Mutations in a nanobody designed against human BTAF1

The target was a segment of human TATA-binding protein-associated factor 172 (BTAF1), an ATPase that removes TATA-binding protein from DNA. The site lay mainly on helices and loops, mixing nonpolar, polar and charged side chains.

Target sequence: AFLNKYKLHGILCDDMGLGKTLQSICILAGDHCHRAQEYARSKLAECMPLPSLVVCPPTLTGHWVDEVGKFCSREYLNPLHYTGPPTERIRLQHQVKRHNLIVASYDVVRNDIDFFRNIKFNYCILDEGHVIKNGKTKLSKAVKQLTANYRIILSGTPIQNNVLELWSLFDFLMPG

Starting nanobody: EVQLVESGGGLVKPGGSLRLSCAASGFTFSDWAAAWFRQAPGKEREFVSAIWHGGDTTYADSVKGRFTISRDNAKNSLYLQMNSLRAEDTAVYYCATGSYLYPWQEGVEAFDYWGQGTLVTVSS

Predicted complex (target, then binder):
């Protein structure tokens, strides 16, 4: 809630693995619900609902979709599992407006960056975000083209000592 | 409230040029997708061109190479430069936008806010 109010960005670390995904789901659901209620009441353009994006390793995309369904009514978060070969992903692009959350892997986001860079997101969450520590990779450069009101990095490991790794993470968190 | 006001329409001879403008208030074009549509008499409203959130542009096949969409973020304005105009380009031209538009969604239903339109007539 506090991060939402001031458009703050952050890194969530959880060495015990007890709740990063659930905490993120709660933040998303709460903010999406609040924005939807404000838009229904006011019809103000700045309150119009925006989708959120979760980017994670390919082995975790299904887990994210399952966890959202487990803990959250589709009324609050309706995830799209953005996966599959290019022809399937083109089909999924036409369905995105029916969802308020997109879950995709890092490689898929990189490959389809022209699509993703052309959406303004509410939240952009990087699960296992240490993968962008090297700012010079094609992956890091692609992910930094994403725009969002709020940016969150989830990591189970401490950020390393390398200055360039810190710069790449901060560059994503503070894109200005 | 979101308001879109088109201008720049008029009568022009075939082969001529016009530049349409759309002034926006109540939102910022740079944050949203924005598009031009047109409606000829007796026909459905059809997609002409869009500029998407990230700056990429798309065009209907019938106007590619002749029309150019652009926006000016400082003036919060959308433009359509129309060159090599033809009689079949005669229509009321509409400016449209929406904050959660997804790329390549070029249907009328994908846009939430519309201007009142400006008439373009291409005639000898």
């Amino acid at each position: 809630a506090f991060l939402n109010k001031y458009k703050l960005h952050g890194i969530l670390c959880d060495d015990m693995g007890l709740g990063k995904t659930l905490q993120s789901i709660c933040i998303l659901a709460g903010d999406h619900c609040h924005r939807a209620q404000e838009y229904a009441r006011s019809k103000l353009a700045e309150c119009m609902p925006l989708p959120s994006l979760v980017v994670c390793p390919p082995t975790l995309t299904g887990h994210w979709v399952d966890e959202v369904g487990k803990f959250c009514s589709r009324e609050y978060l309706n995830p799209l599992h953005y996966t599959g070969p290019p022809t399937e992903r083109i089909r999924l692009q036409h369905q995105v407006k029916r969802h308020n959350l997109i879950v995709a892997s890092y490689d898929v986001v990189r490959n389809d960056i022209d699509f993703f860079r052309n959406i303004k997101f509410n939240y952009c969450i990087l699960d296992e975000g240490h993968v962008i520590k090297n700012g010079k990779t094609k992956l890091s450069k692609a992910v930094k083209q994403l725009t969002a009101n709020y940016r969150i990095i989830l990591s189970g490991t401490p950020i390393q000592n390398n200055v360039l790794e810190l710069w790449s993470l901060f560059d994503f968190l503070m894109p200005g | 409230e979101v308001q879109l006001v088109e201008s720049g329409g008029g009568l022009v001879k075939p082969g001529g040029s016009l530049r349409l403008s759309c002034a926006a208030s109540g939102f910022t074009f740079s944050d949203w997708a924005a598009a031009w549509f047109r409606q000829a008499p007796g026909k459905e409203r059809e997609f002409v061109s869009a500029i998407w959130h990230g700056g990429d542009t798309t065009y209907a096949d019938s106007v590619k190479g002749r029309f150019t969409i652009s926006r000016d973020n400082a003036k919060n304005s959308l433009y359509l430069q129309m060159n090599s105009l033809r009689a079949e380009d005669t229509a009321v031209y509409y400016c449209a936008t929406g904050s959660y538009l997804y790329p390549w969604q070029e249907g009328v239903e994908a846009f939430d806010y519309w201007g009142q339109g400006t008439l373009v007539t291409v005639s000898s």

Numbering was sequential along each chain and followed no antibody scheme. All structures and binding outcomes came from computed predictions of the interface, not from measurement. Each variant was made from and compared with the working design, the best one so far.

1. Mutating W to Y at position 32 (CDR1) and S to Y at position 99 (CDR3) was a loss for predicted binding. W32 had rested on target A45 and S99 on target M48, in the same loop. The variant could not be placed reliably, leaving neither tyrosine individually implicated, and was discarded.

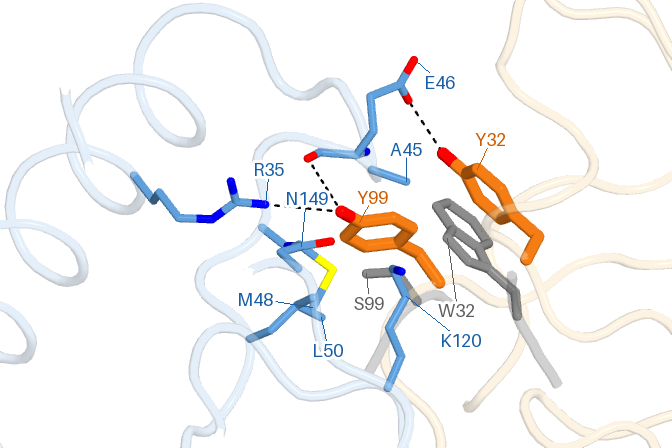
The mutations to Y at positions 32 and 99, with old side chains gray, new ones orange, and target residues including A45 and M48 blue. The close-ups each come from a single predicted structure, whose polar contacts are dashed; only those that persist from model to model count as bonds in the text.

2. Changing H to Q at position 53 and G to K at position 55 (CDR2), with Y to I at position 100 (CDR3), hurt predicted binding greatly. H53 had lain against target N118, I119 and K120 and hydrogen-bonded to T147, while G55 grazed N118. Y100 had covered target P49, L50 and P51. No dependable pose emerged, perhaps because two packing rings were lost or because lysine met an already basic patch.

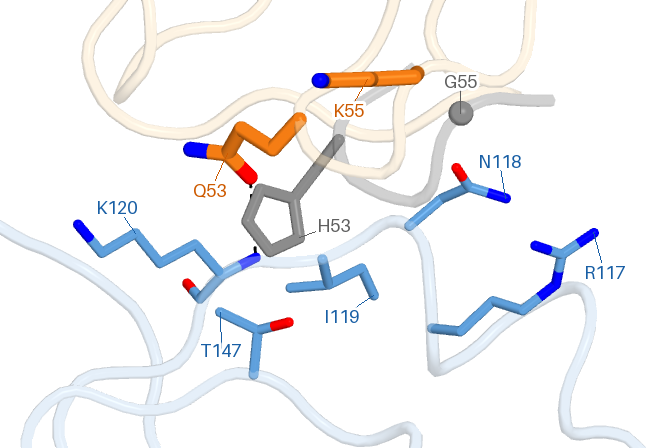
H to Q at position 53 and G to K at position 55, with target R117 through K120 and T147.

3. The variant with W to Y at position 32 and F to Y at position 111 (CDR3) was much improved in predicted binding and became the working design. Where tryptophan had touched target A45, Y32 packed against target M48 and L50 and hydrogen-bonded to the M48 backbone, using both ring and hydroxyl. Position 111 made no lasting contact either way. Y32 was thus the likelier contributor, though not isolated, casting suspicion on Y99 in variant 1.

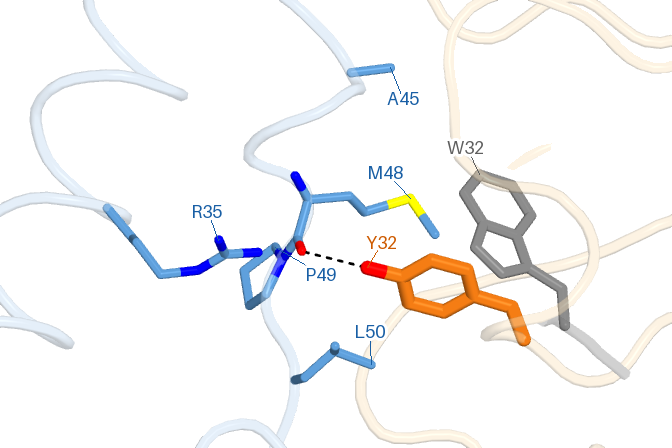
W to Y at position 32, with target A45, M48, P49 and L50.

4. With Y to S at position 32 and W to H at position 52 (CDR2), predicted binding moved sharply downward. No reliable pose was found. Serine probably could not replace the Y32 ring on target M48 and L50, and histidine offered less surface than W52 had presented to target N118.

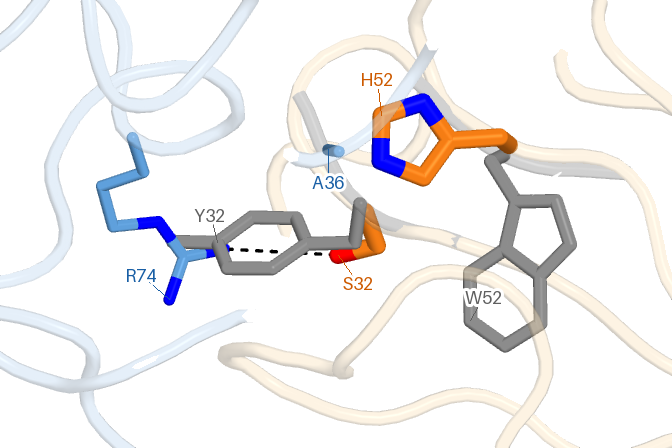
Y to S at position 32 and W to H at position 52, with target A36 and R74 and the old binder overlaid on the new pose.

5. Mutating S to E at position 99 and Y to F at position 111 was a large loss for modelled binding. S99 had touched target P49 and formed a backbone hydrogen bond with target K97, whereas E99 only brushed target R98. Binder Y113 also lost its hydrogen bond to target Y39. Position 111 stayed out of steady contact, suggesting that a charge beside the nonpolar loop was the problem.

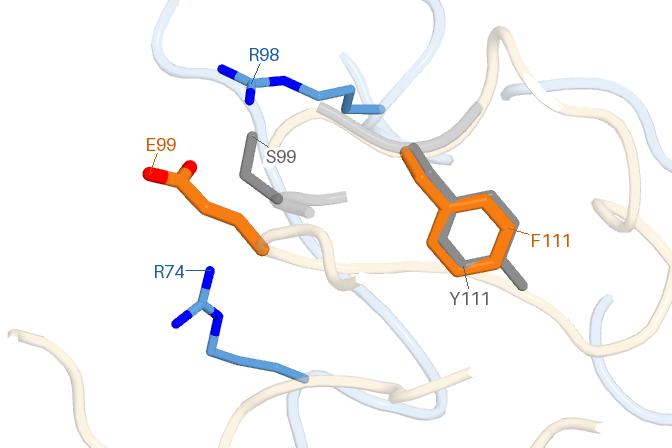
S to E at position 99 and Y to F at position 111, with target R74 and R98 and the old binder overlaid on the new pose.

6. Changing A to M at position 34 (CDR1), L to I at position 101 (CDR3) and Y to F at position 111 was about neutral for predicted binding. None of these positions engaged the target steadily, although I101 grazed target K97. The working design was retained, and the tolerance of F111 here pointed further to E99 in variant 5.

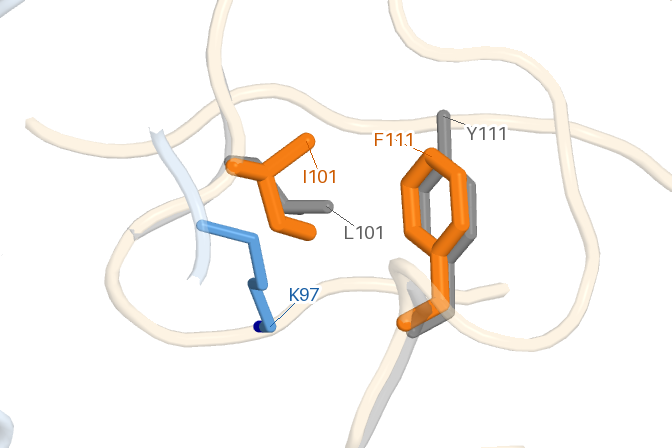
L to I at position 101 and Y to F at position 111, with target K97.

7. The variant with G to S at position 54 (CDR2), L to I at position 101 and Y to F at position 111 was severely impaired in predicted binding. S54 kept glycine's backbone hydrogen bond to target N118 and added packing and hydrogen bonds with target R117 and N118, but binder D56, S99 and Y100 lost contacts. Since variant 6 tolerated the other mutations, serine was the probable cause, possibly straining a turn suited to glycine.

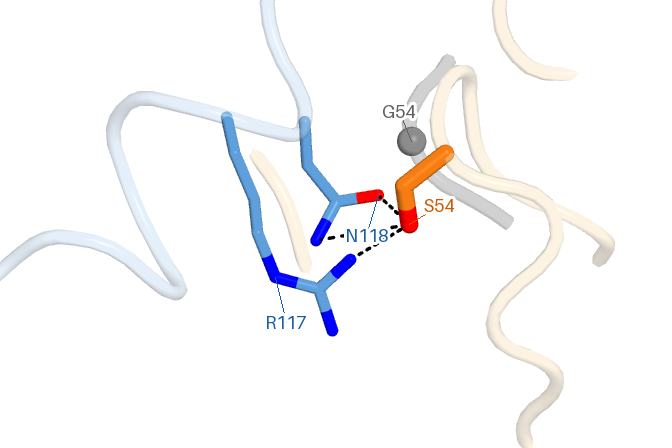
G to S at position 54, with target R117 and N118.

8. With L to I at position 101 and V to L at position 108 (CDR3), predicted binding edged upward, and both mutations were carried forward. Neither position had a stable target contact before or after. Binder W104 gained packing against target F115, so the slight benefit may have come indirectly through CDR3 shape.

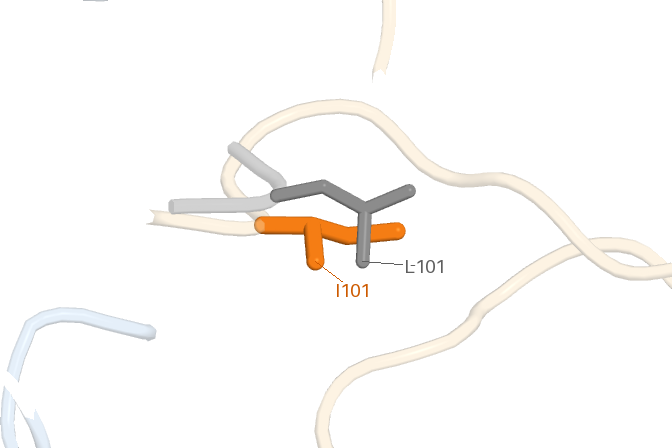
L to I at position 101, with no target residue near enough to draw.

9. Mutating Y to F at position 32, G to Y at position 54, D to E at position 56 (CDR2) and S to V at position 99 was a heavy loss for predicted binding. The pose became uncertain. Phenylalanine lacked the hydroxyl for bonding to the target M48 backbone, and the longer glutamate may have disturbed D56's salt bridge to target R117 and hydrogen bonds to N118. These effects could not be separated from those at positions 54 and 99.

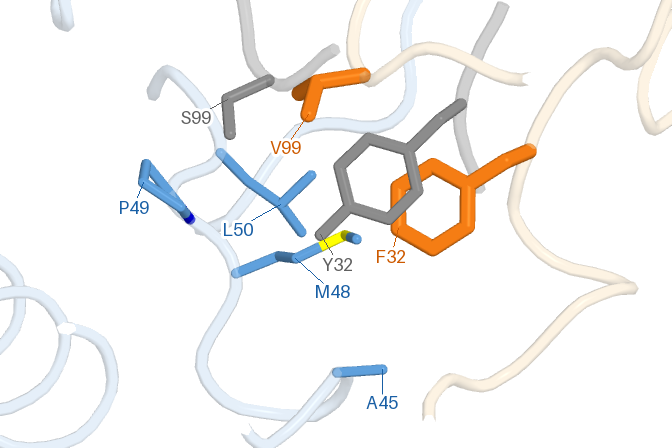
Y to F at position 32 and S to V at position 99, with target A45, M48, P49 and L50.

10. Changing H to D at position 53, S to L at position 99 and E to D at position 109 (CDR3) hurt modelled binding badly. No trustworthy pose remained. Aspartate removed the ring lying along target N118 through K120, a plausible cause, but replacing S99 beside target P49 could also have mattered. E109 had merely skimmed target K97.

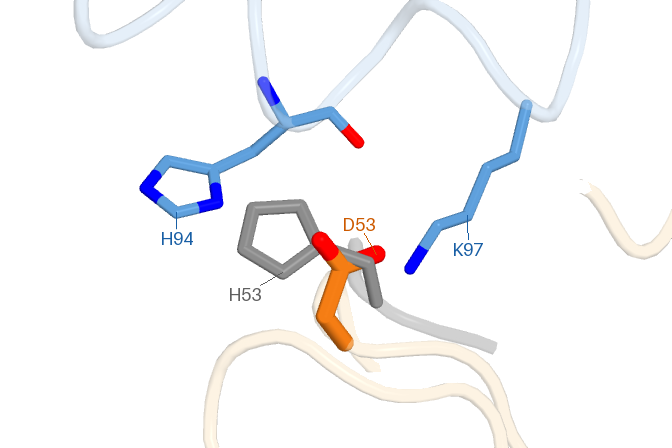
H to D at position 53, with target H94 and K97 and the old binder overlaid on the new pose.

11. The variant with A to M at position 34, H to Y at position 53, L to V at position 108 and Y to F at position 111 was improved in predicted binding and became the working design. Y53 preserved histidine's contacts, including the hydrogen bond to target T147, and added packing on that threonine. M34 and V108 made no persistent contact, and F111 only brushed target R98. The longer, still polar ring was the likeliest explanation, although untested alone.

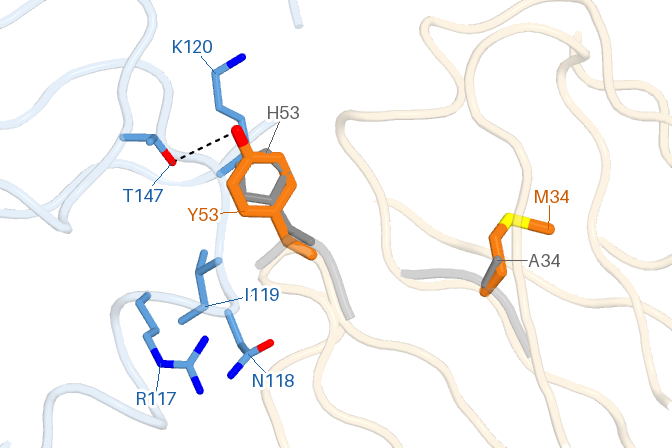
H to Y at position 53 and A to M at position 34, with target R117 through K120 and T147.

12. With V to T at position 108, E to D at position 109 and A to S at position 110, all in CDR3, predicted binding fell steeply. In the working design, E109 and A110 both lay against target V96 and made backbone hydrogen bonds with R98. Afterwards, D109 only grazed target K97, S110 formed a backbone hydrogen bond with it, and position 108 remained uninvolved. The shorter acid and more polar serine probably suited the valine poorly.

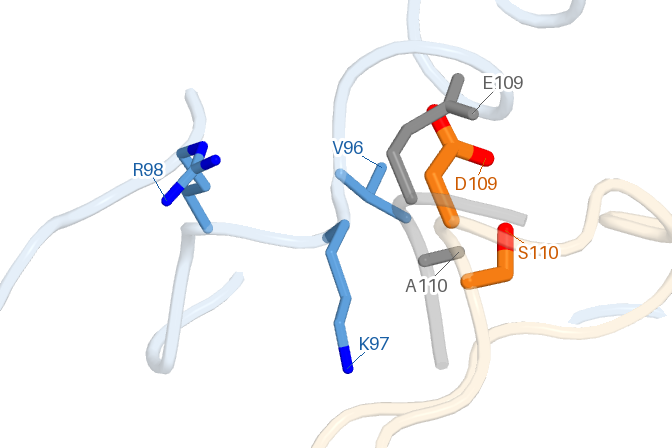
E to D at position 109 and A to S at position 110, with target V96, K97 and R98.

13. Mutating Y to W at position 53 and F to E at position 111 was a major loss for predicted binding. The nanobody could not be positioned with confidence. Tryptophan may have fitted poorly where tyrosine bonded to target T147, or F111, despite scarcely meeting the target, may have supported CDR3 in a way glutamate could not.

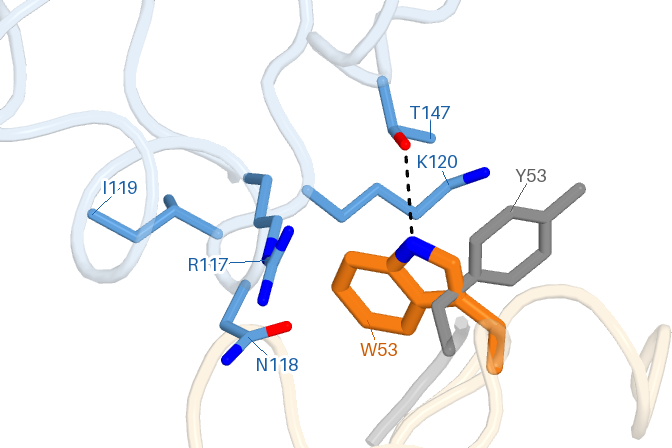
Y to W at position 53, with target R117 through K120 and T147 and the old binder overlaid on the new pose.

14. Changing S to W at position 99 hurt predicted binding slightly, and the mutation was not kept. W99 retained serine's contact with target P49, reached Y39 and M48, and made a backbone hydrogen bond with K97. However, binder E1, Y102 and W104 lost packing on target K43, I102 and N118, respectively. Bulk was therefore accommodated, apparently at a cost elsewhere.

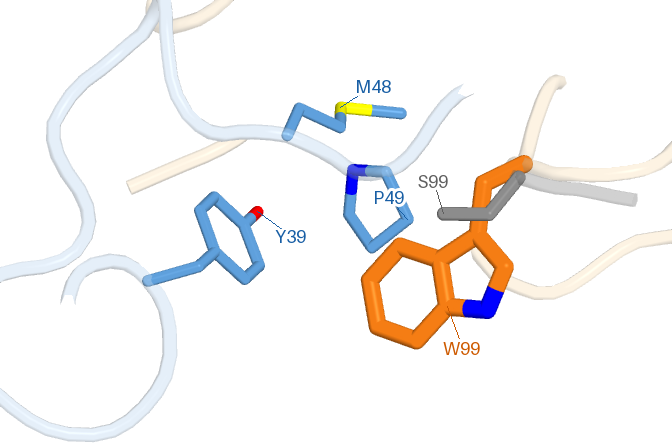
S to W at position 99, with target Y39, M48 and P49.

Variant 11 was the best overall, with a confidently modelled interface and far better predicted binding than the start. It differed from the start by Y32, M34, Y53 and I101, positions 108 and 111 having reverted.

Final nanobody: EVQLVESGGGLVKPGGSLRLSCAASGFTFSDYAMAWFRQAPGKEREFVSAIWYGGDTTYADSVKGRFTISRDNAKNSLYLQMNSLRAEDTAVYYCATGSYIYPWQEGVEAFDYWGQGTLVTVSS

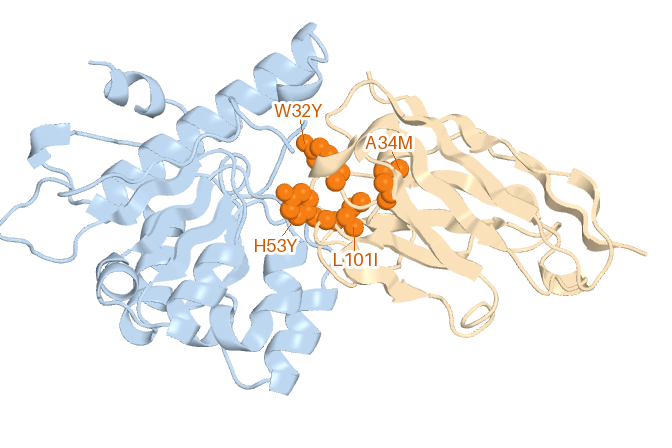
The final complex, with the target pale blue, the binder pale orange and side chains differing from the start as orange spheres.

The predictions favored rings that could both pack and hydrogen-bond: binder Y32 on target M48 and L50, and Y53 along target N118 through K120 and T147. Binder Y100, Y102 and P103 covered nonpolar surface around target P49, P51, F115 and I119, while W52 and W104 met target N118. Binder D31, D56 and D112 paired with target K120, R117 and R98, respectively. The predictions also favored keeping glycine at binder position 54, serine at 99, an aromatic residue at 111, and E109 and A110 against target V96. Mostly on evidence from combined mutations, they disfavored removing contacting rings or placing acids at binder positions 53, 99 and 111, and they did not reward local contacts gained at the expense of others.